Target, an RNA-binding S4 domain-containing protein from Alphaproteobacteria: MRLDKWLWHARFFKTRSLATRYIEKSRCRIDGRVVDKAHATVAPGMVLTFALGPKVRVVRVVALGERRGPAPEARSLYEEIEPR

Starting nanobody: QVQLVESGGGLVQAGGSLRLSCAASGSLSSNYFVGWYRQAPGKQRELVAVIFSDGNTLYADSVEGRSTISSDNAKNTVYLQLSSLKPEDTAVYYCNALDFPGGSGRNVELYWGQGTQVTVSS

Predicted complex (target, then binder):
């Protein structure tokens, strides 16, 4: 699945265009490597790093999702990799 | 196995500076990142800064212009320089490493330090 689509499915961005513009600023990483192509492939098990507002997010992709669903469904698409 | 040991915390006056160190014992792969986190009493832990194995960095807005993350590969150590310290910077600071041996999230290895206390007096 495209990175911009997945970020939109997971509700990190309100629109897919916002996700696309963010990725093209080279501020997103997949498995520690910089990504600047909105069409980069996302798959379960990959770890994404990106800044969103006041936080830097580190998330593992759990599922791709069939649609951009409500917030509980979107939260099921990833898990946070956080310090305890 | 990699162990992370933080140092450099302590009591400092507002406006002062500290350099926190995160020393790694063992070998990280060619693909990793190290993050500094902090947790103030009664607050959620927040990411402060990240340095990647390629030398690139990310900073949280809360420390913009007041922190610098860097690495010394010869010493296997990551530093967090804090400057213009404020009482709200008072927290336990933790370093964390995510290592991607083989270039995949499936094999990610997660390491934590024990934390170092930073206290900023007014």
């Amino acid at each position: 699945m495209r990175l911009d689509k997945w970020l939109w499915h997971a509700r990190f961005f309100k629109t897919r265009s916002l996700a696309t513009r963010y990725i093209e600023k080279s501020r997103c990483r997949i498995d520690g490597r910089v990504v600047d192509k909105a069409h980069a492939t996302v798959a379960p098990g990959m770890v994404l790093t990106f800044a969103l507002g006041p936080k830097v997010r580190v998330v593992r992709v759990v599922a791709l999702g069939e649609r951009r669903g409500p917030a509980p469904e979107a939260r099921s698409l990833y898990e946070e990799i956080e310090p305890r | 196995q990699v162990q992370l040991v933080e140092s450099g915390g302590g009591l400092v006056q507002a406006g002062g500076s500290l350099r926190l160190s995160c020393a790694a014992s063992g070998s990280l792969s060619s693909n990793y990142f190290v993050g500094w986190y902090r947790q103030a009493p009664g607050k959620q832990r927040e990411l402060v800064a990240v340095i990647f194995s390629d030398g690139n960095t990310l900073y949280a807005d809360s420390v913009e212009g007041r922190s610098t993350i860097s690495s010394d590969n010869a010493k296997n150590t990551v530093y967090l320089q804090l400057s213009s310290l404020k009482p709200e910077d008072t927290a336990v600071y933790y370093c964390n490493a995510l290592d991607f041996p083989g270039g995949s999230g499936r094999n990610v290895e997660l390491y934590w330090g024990q934390g170092t206390q930073v206290t900023v007096s007014s």

The site spans target strands carrying V47, T49, F50, V56 and V58, and loops carrying R27, R29, D31 and the stretch from I81 to P83. Numbering runs sequentially along each chain, not by an antibody scheme. Nothing here is measured: all structures and binding outcomes are a model's predictions. Each variant is built on, and compared with, the working design, the best so far.

Problem: What does L to W at position 98, in the nanobody's CDR3, do?

Solution: Predicted binding is essentially unchanged. Leucine rests against target I81, while tryptophan also reaches V58 and P83. The larger side chain fits, but its wider reach brings no clear benefit, and L98 stays.

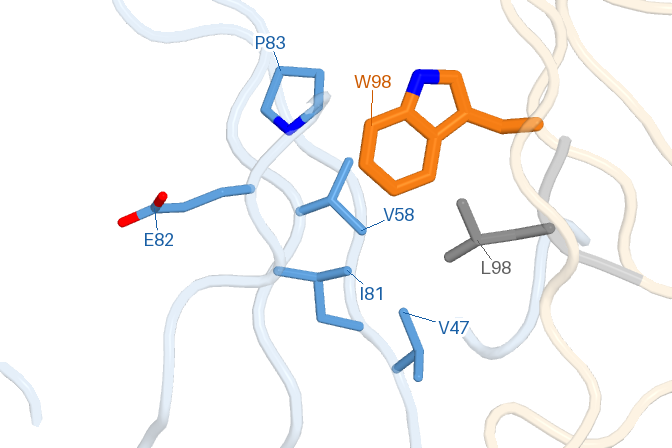
L to W at position 98 near target V58, I81 and P83, with the old side chain gray, the new one orange and target residues blue. Here and below, any dashes link polar atoms that lie close in one sampled model; a bond that most other predictions lack is treated as absent in the text.

Problem: How does L to I at position 110, also in CDR3, fare?

Solution: It ranks higher and becomes the working design. Both isomers lean on target I81, so the local contact does not explain the gain. Elsewhere, nanobody D61 forms a backbone hydrogen bond with target P54, and nanobody R106 meets target G45. Isoleucine's branching near the backbone may subtly reseat the binder.

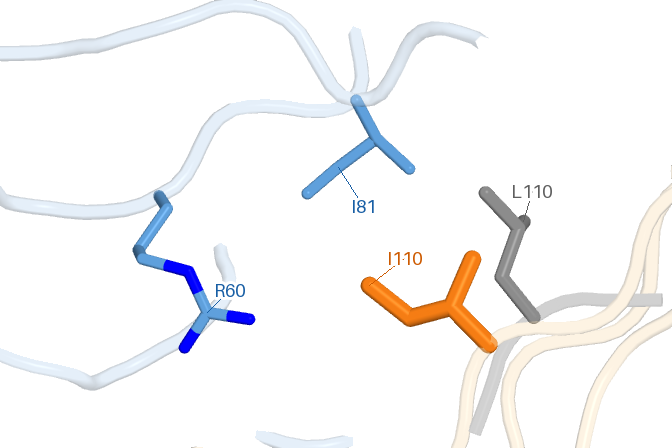
L to I at position 110, with target R60 and I81.

Problem: What follows from D to H at position 54, in CDR2?

Solution: Predicted binding is sharply reduced, and D54 is kept. Aspartate forms a salt bridge with target R29, whereas the histidine variant cannot be placed reliably on the target. Histidine is bulkier and lacks the negative charge, so losing that pairing is a likely cause.

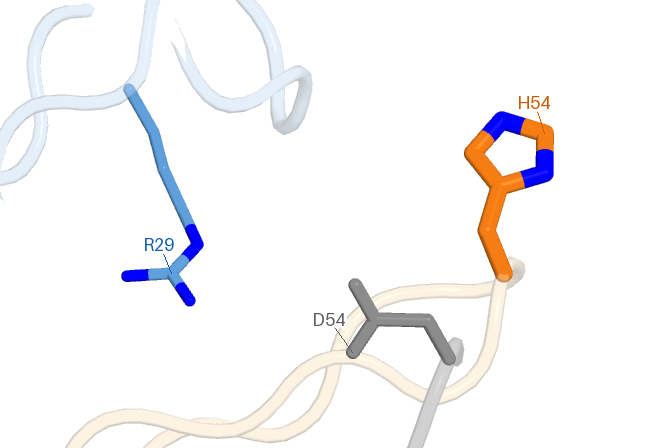
D to H at position 54, beside target R29.

Problem: What happens with F to L at position 52, in CDR2, plus G to F at position 103, in CDR3?

Solution: The variant ranks far lower and is dropped. Nanobody F52 lies against target R29 and T49, while G103 only grazes target D31 and R33. After the mutations, no dependable bound arrangement emerges. Losing a flat ring beside arginine could be responsible, as could adding bulk at a flexible glycine.

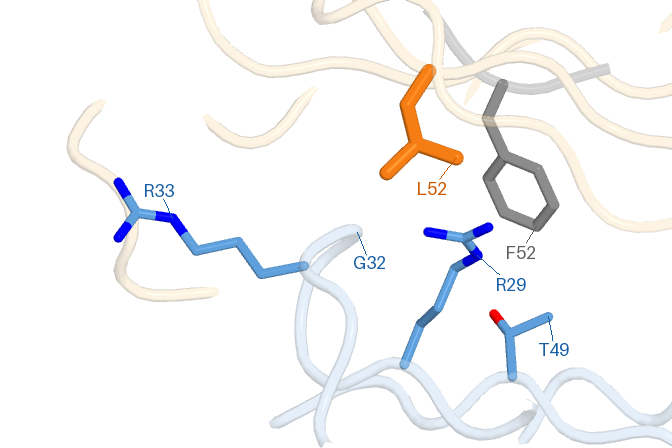
F to L at position 52, with target R29, G32, R33 and T49.

Problem: What is the effect of L to F at position 58, in CDR2, with N to G at position 107, in CDR3?

Solution: The pair outperforms the working design in silico, and both mutations carry forward. Leucine contacts target V56, while phenylalanine spreads across T49 and F50 too. Neither residue at 107 holds a lasting contact. Elsewhere, nanobody S104 gains a hydrogen bond to target D31 and L98 reaches target V47, although F100 leaves target G32 and R106 leaves target G45. Better coverage of the strands is a plausible explanation, but glycine may also help by loosening CDR3.

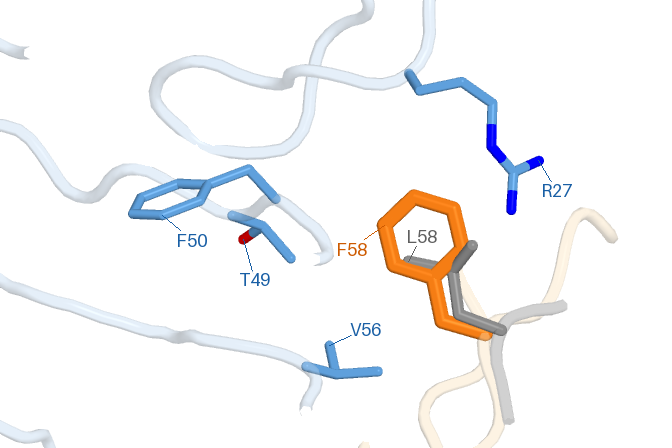
L to F at position 58, with target R27, T49, F50 and V56.

Problem: How do N to D at position 56 and Y to L at position 59, both in CDR2, perform together?

Solution: Predicted binding is improved, and both join the working design. Asparagine only brushes target R29, but the similarly sized, negatively charged aspartate forms salt bridges with R27 and R29. Position 59 skims target V56 either way, and framework L47 gains contact with target V58. Charge pairing probably helps, though its share cannot be separated from that of the leucine.

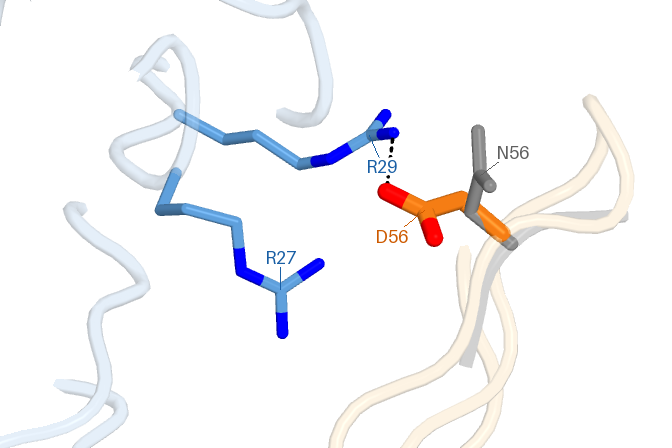
N to D at position 56, beside target R27 and R29.

Problem: What comes of F to R at position 33, in CDR1, with F to L at position 58?

Solution: The predicted effect is strongly negative, so neither is kept. Nanobody F33 sits against target G32 and V58, whereas arginine hardly reaches T49 and V58. At position 58, leucine retains target V56 but gives up R27, T49 and F50. Nanobody D56 also loses its bridge to R27. Reduced coverage and a positive charge near an arginine-rich surface may both contribute.

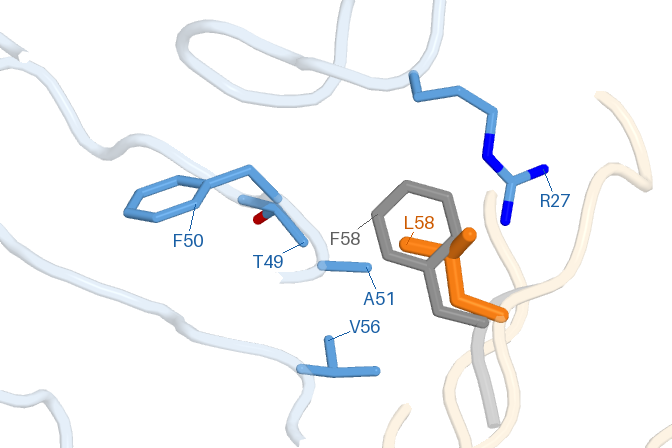
F to L at position 58, with target R27, T49, F50, A51 and V56.

Problem: What does F to W at position 52 do?

Solution: It underperforms badly in silico, and F52 remains. Tryptophan touches the same target residues as phenylalanine, R29 and T49, but other contacts disappear: nanobody F33 with target G32, L47 with target V58, and D56 with target R27. The larger ring seems to push the surrounding interface out of position.

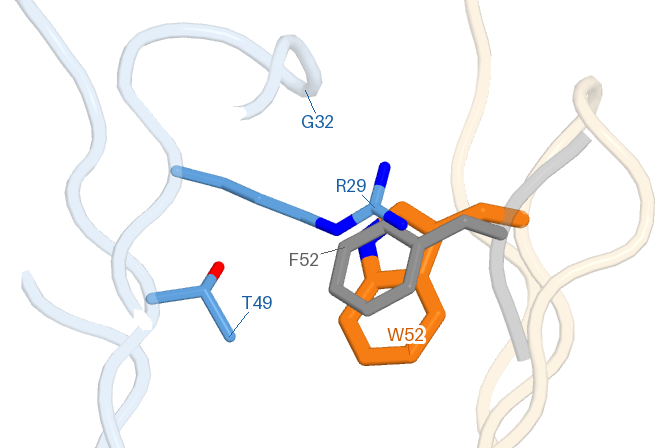
F to W at position 52, with target R29, G32 and T49.

Problem: How does F to Y at position 33 fare alongside S to E at position 104, in CDR3?

Solution: This variant ranks much lower and is set aside. Tyrosine keeps target V58, leaves G32 and hydrogen-bonds to T49. Glutamate trades serine's hydrogen bond with target D31 for contact with I30 and a salt bridge to R33. Meanwhile, nanobody L47 loses target V58, D56 loses R27, and F58 loses T49. The new polar contacts apparently cost more than they return, though either mutation could be the cause.

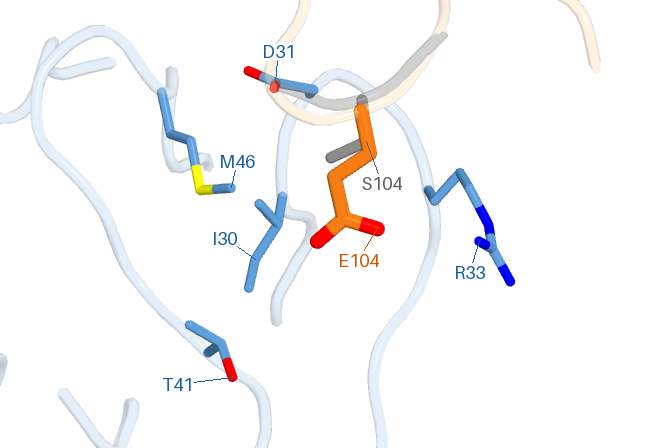
S to E at position 104, with target I30, D31, R33 and M46.

Problem: What follows from F to W at position 58 with G to Y at position 105, in CDR3?

Solution: Predicted binding is reduced, and both are discarded. Tryptophan shifts to target K55 and V56, leaving R27, T49 and F50. Tyrosine meets target A43 but lacks glycine's backbone hydrogen bond to D31, and the bridge from nanobody D56 to target R27 goes too. Either position may have too little room for its new side chain.

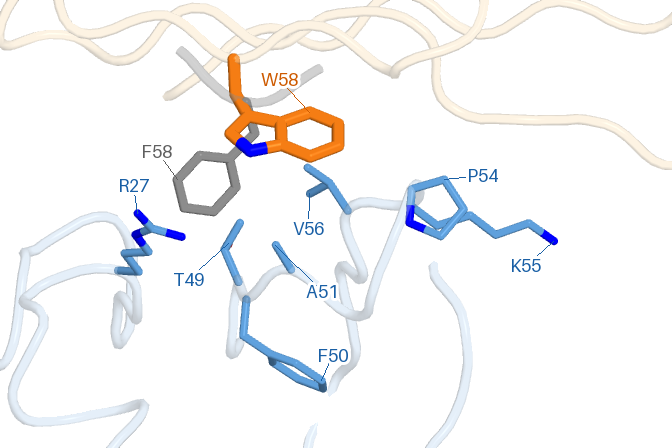
F to W at position 58, with target R27, T49, F50, K55 and V56.

Problem: What happens with V to A at position 50, in CDR2, and L to F at position 98?

Solution: The pair ranks far lower and is not adopted. Valine lightly touches target V56 and V58, while alanine makes no stable contact. Phenylalanine keeps target I81 and exchanges V47 for V58 and E82. Nanobody F52 also loses target T49. Since tryptophan is tolerated at 98 in the starting design, lost support from V50 is a reasonable suspect, though unproven.

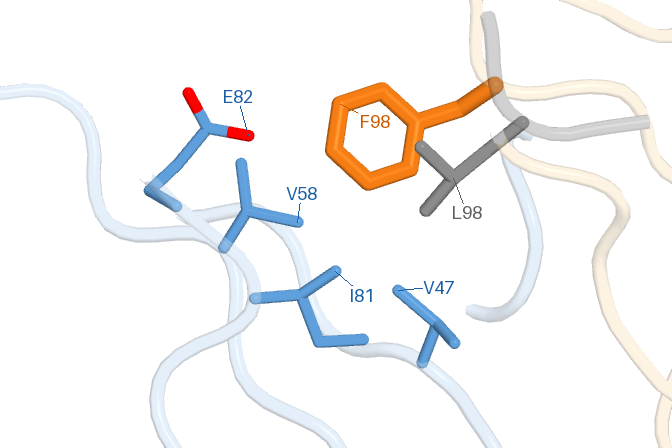
L to F at position 98, with target V47, V58, I81 and E82.

Problem: What is the effect of S to A at position 104?

Solution: The variant ranks about level with the working design, which keeps its serine. Alanine has no hydroxyl to hydrogen-bond with target D31 and only brushes D31 and R33. That bond therefore appears dispensable, perhaps because water can replace it.

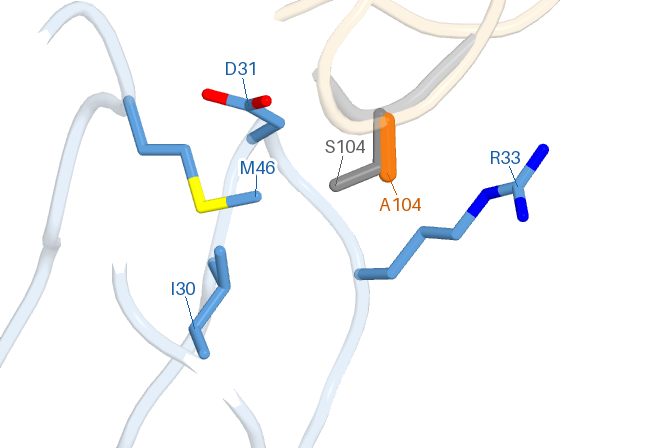
S to A at position 104, with target I30, D31, R33 and M46.

Problem: How does F to M at position 33 perform with T to A at position 57, in CDR2?

Solution: Predicted binding is roughly unchanged, and neither mutation is retained. Methionine keeps target V58 and swaps G32 for T49, while alanine loses threonine's slight touch on target R27. Nanobody D56 also loses its bridge to R27, so that bridge is not decisive in every setting. Position 33 seems not to need a ring.

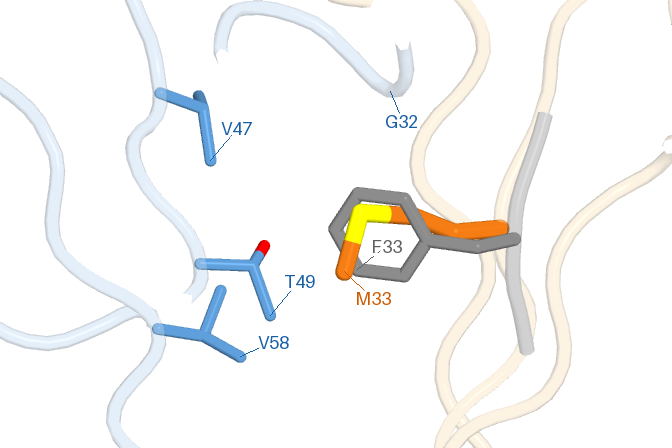
F to M at position 33, with target G32, V47, T49 and V58.

Problem: What comes of F to L at position 33 with S to T at position 104?

Solution: The predicted effect is positive, and both enter the working design. Leucine gives up target G32 and V58 and just grazes T49. Threonine loses the hydrogen bond to target D31, lying loosely near I30, D31, R33 and M46. Nanobody F100 regains target G32, while L98 loses target V47. These lighter contacts do not readily explain the gain, though a smaller residue at 33 may give F100 room to settle.

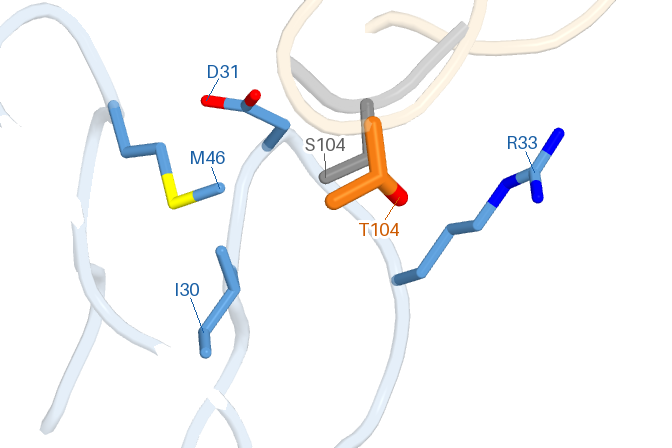
S to T at position 104, with target I30, D31, R33 and M46.

Problem: What does F to Y at position 100, in CDR3, do?

Solution: It underperforms in silico, so F100 stays. Phenylalanine covers target D31, G32 and V47, whereas tyrosine keeps only D31. Nanobody V108 also loses target V47, and a new salt bridge from framework R45 to target E82 does not make up the difference. The added hydroxyl probably fits poorly against this nonpolar spot.

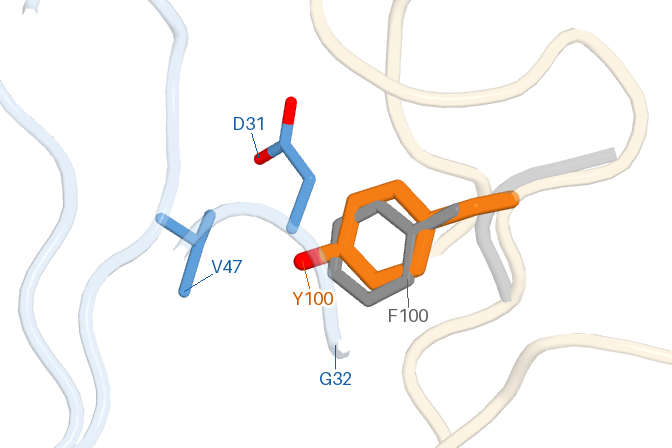
F to Y at position 100, with target D31, G32 and V47.

Problem: How does F to R at position 100 fare with G to F at position 105?

Solution: Predicted binding is greatly reduced, and neither is kept. In the working design, F100 covers target D31, G32 and V47, and the G105 backbone hydrogen-bonds to D31. The variant has no trustworthy modelled placement. Charge at a nonpolar contact, bulk replacing glycine, or both could explain this.

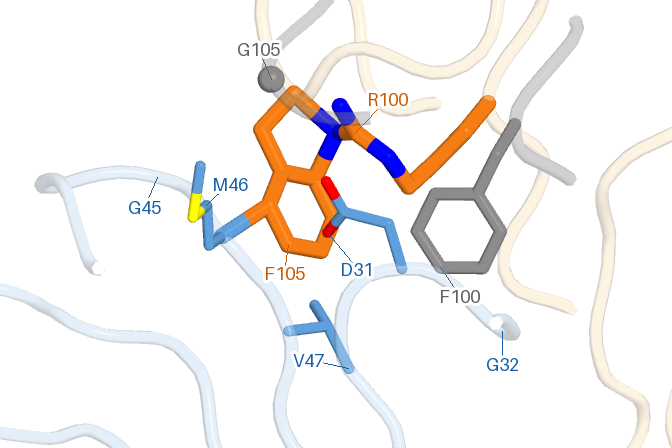
F to R at position 100 and G to F at position 105, with target D31, G32, G45, M46 and V47.

The best design overall: QVQLVESGGGLVQAGGSLRLSCAASGSLSSNYLVGWYRQAPGKQRELVAVIFSDGDTFLADSVEGRSTISSDNAKNTVYLQLSSLKPEDTAVYYCNALDFPGGTGRGVEIYWGQGTQVTVSS

It ranks far higher than the start, with a confidently predicted interface. It carries L33, D56, F58, L59, T104, G107 and I110.

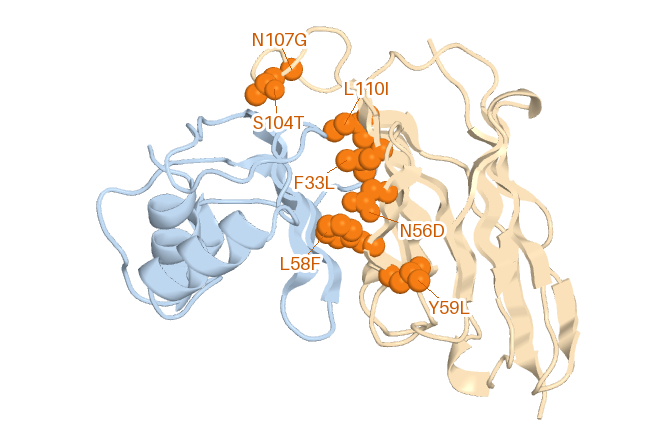
The whole final complex, with the target pale blue, the binder pale orange and side chains that differ from the start as orange spheres.

The predictions favor acidic CDR2 residues, D54 and D56, facing the target's R27 and R29. They also favor phenylalanine at nanobody position 52 against target R29 and T49, at 58 across target T49, F50 and V56, and at 100 over target G32 and V47. Nanobody N31 and the G105 backbone hydrogen-bond to target D31, while framework L47 covers target V56 and V58, and L98 and W112 meet the target's tail around I81. Modest nonpolar side chains appear to suit position 33, small uncharged ones 104, and isoleucine 110.

The predictions disfavor removing the charge at 54, enlarging the ring at 52 or adding a hydroxyl at 100. On the weaker evidence of paired mutations, they also disfavor tryptophan at 58, arginine at 33 or 100, trimming V50, and bulky replacements for G103 or G105.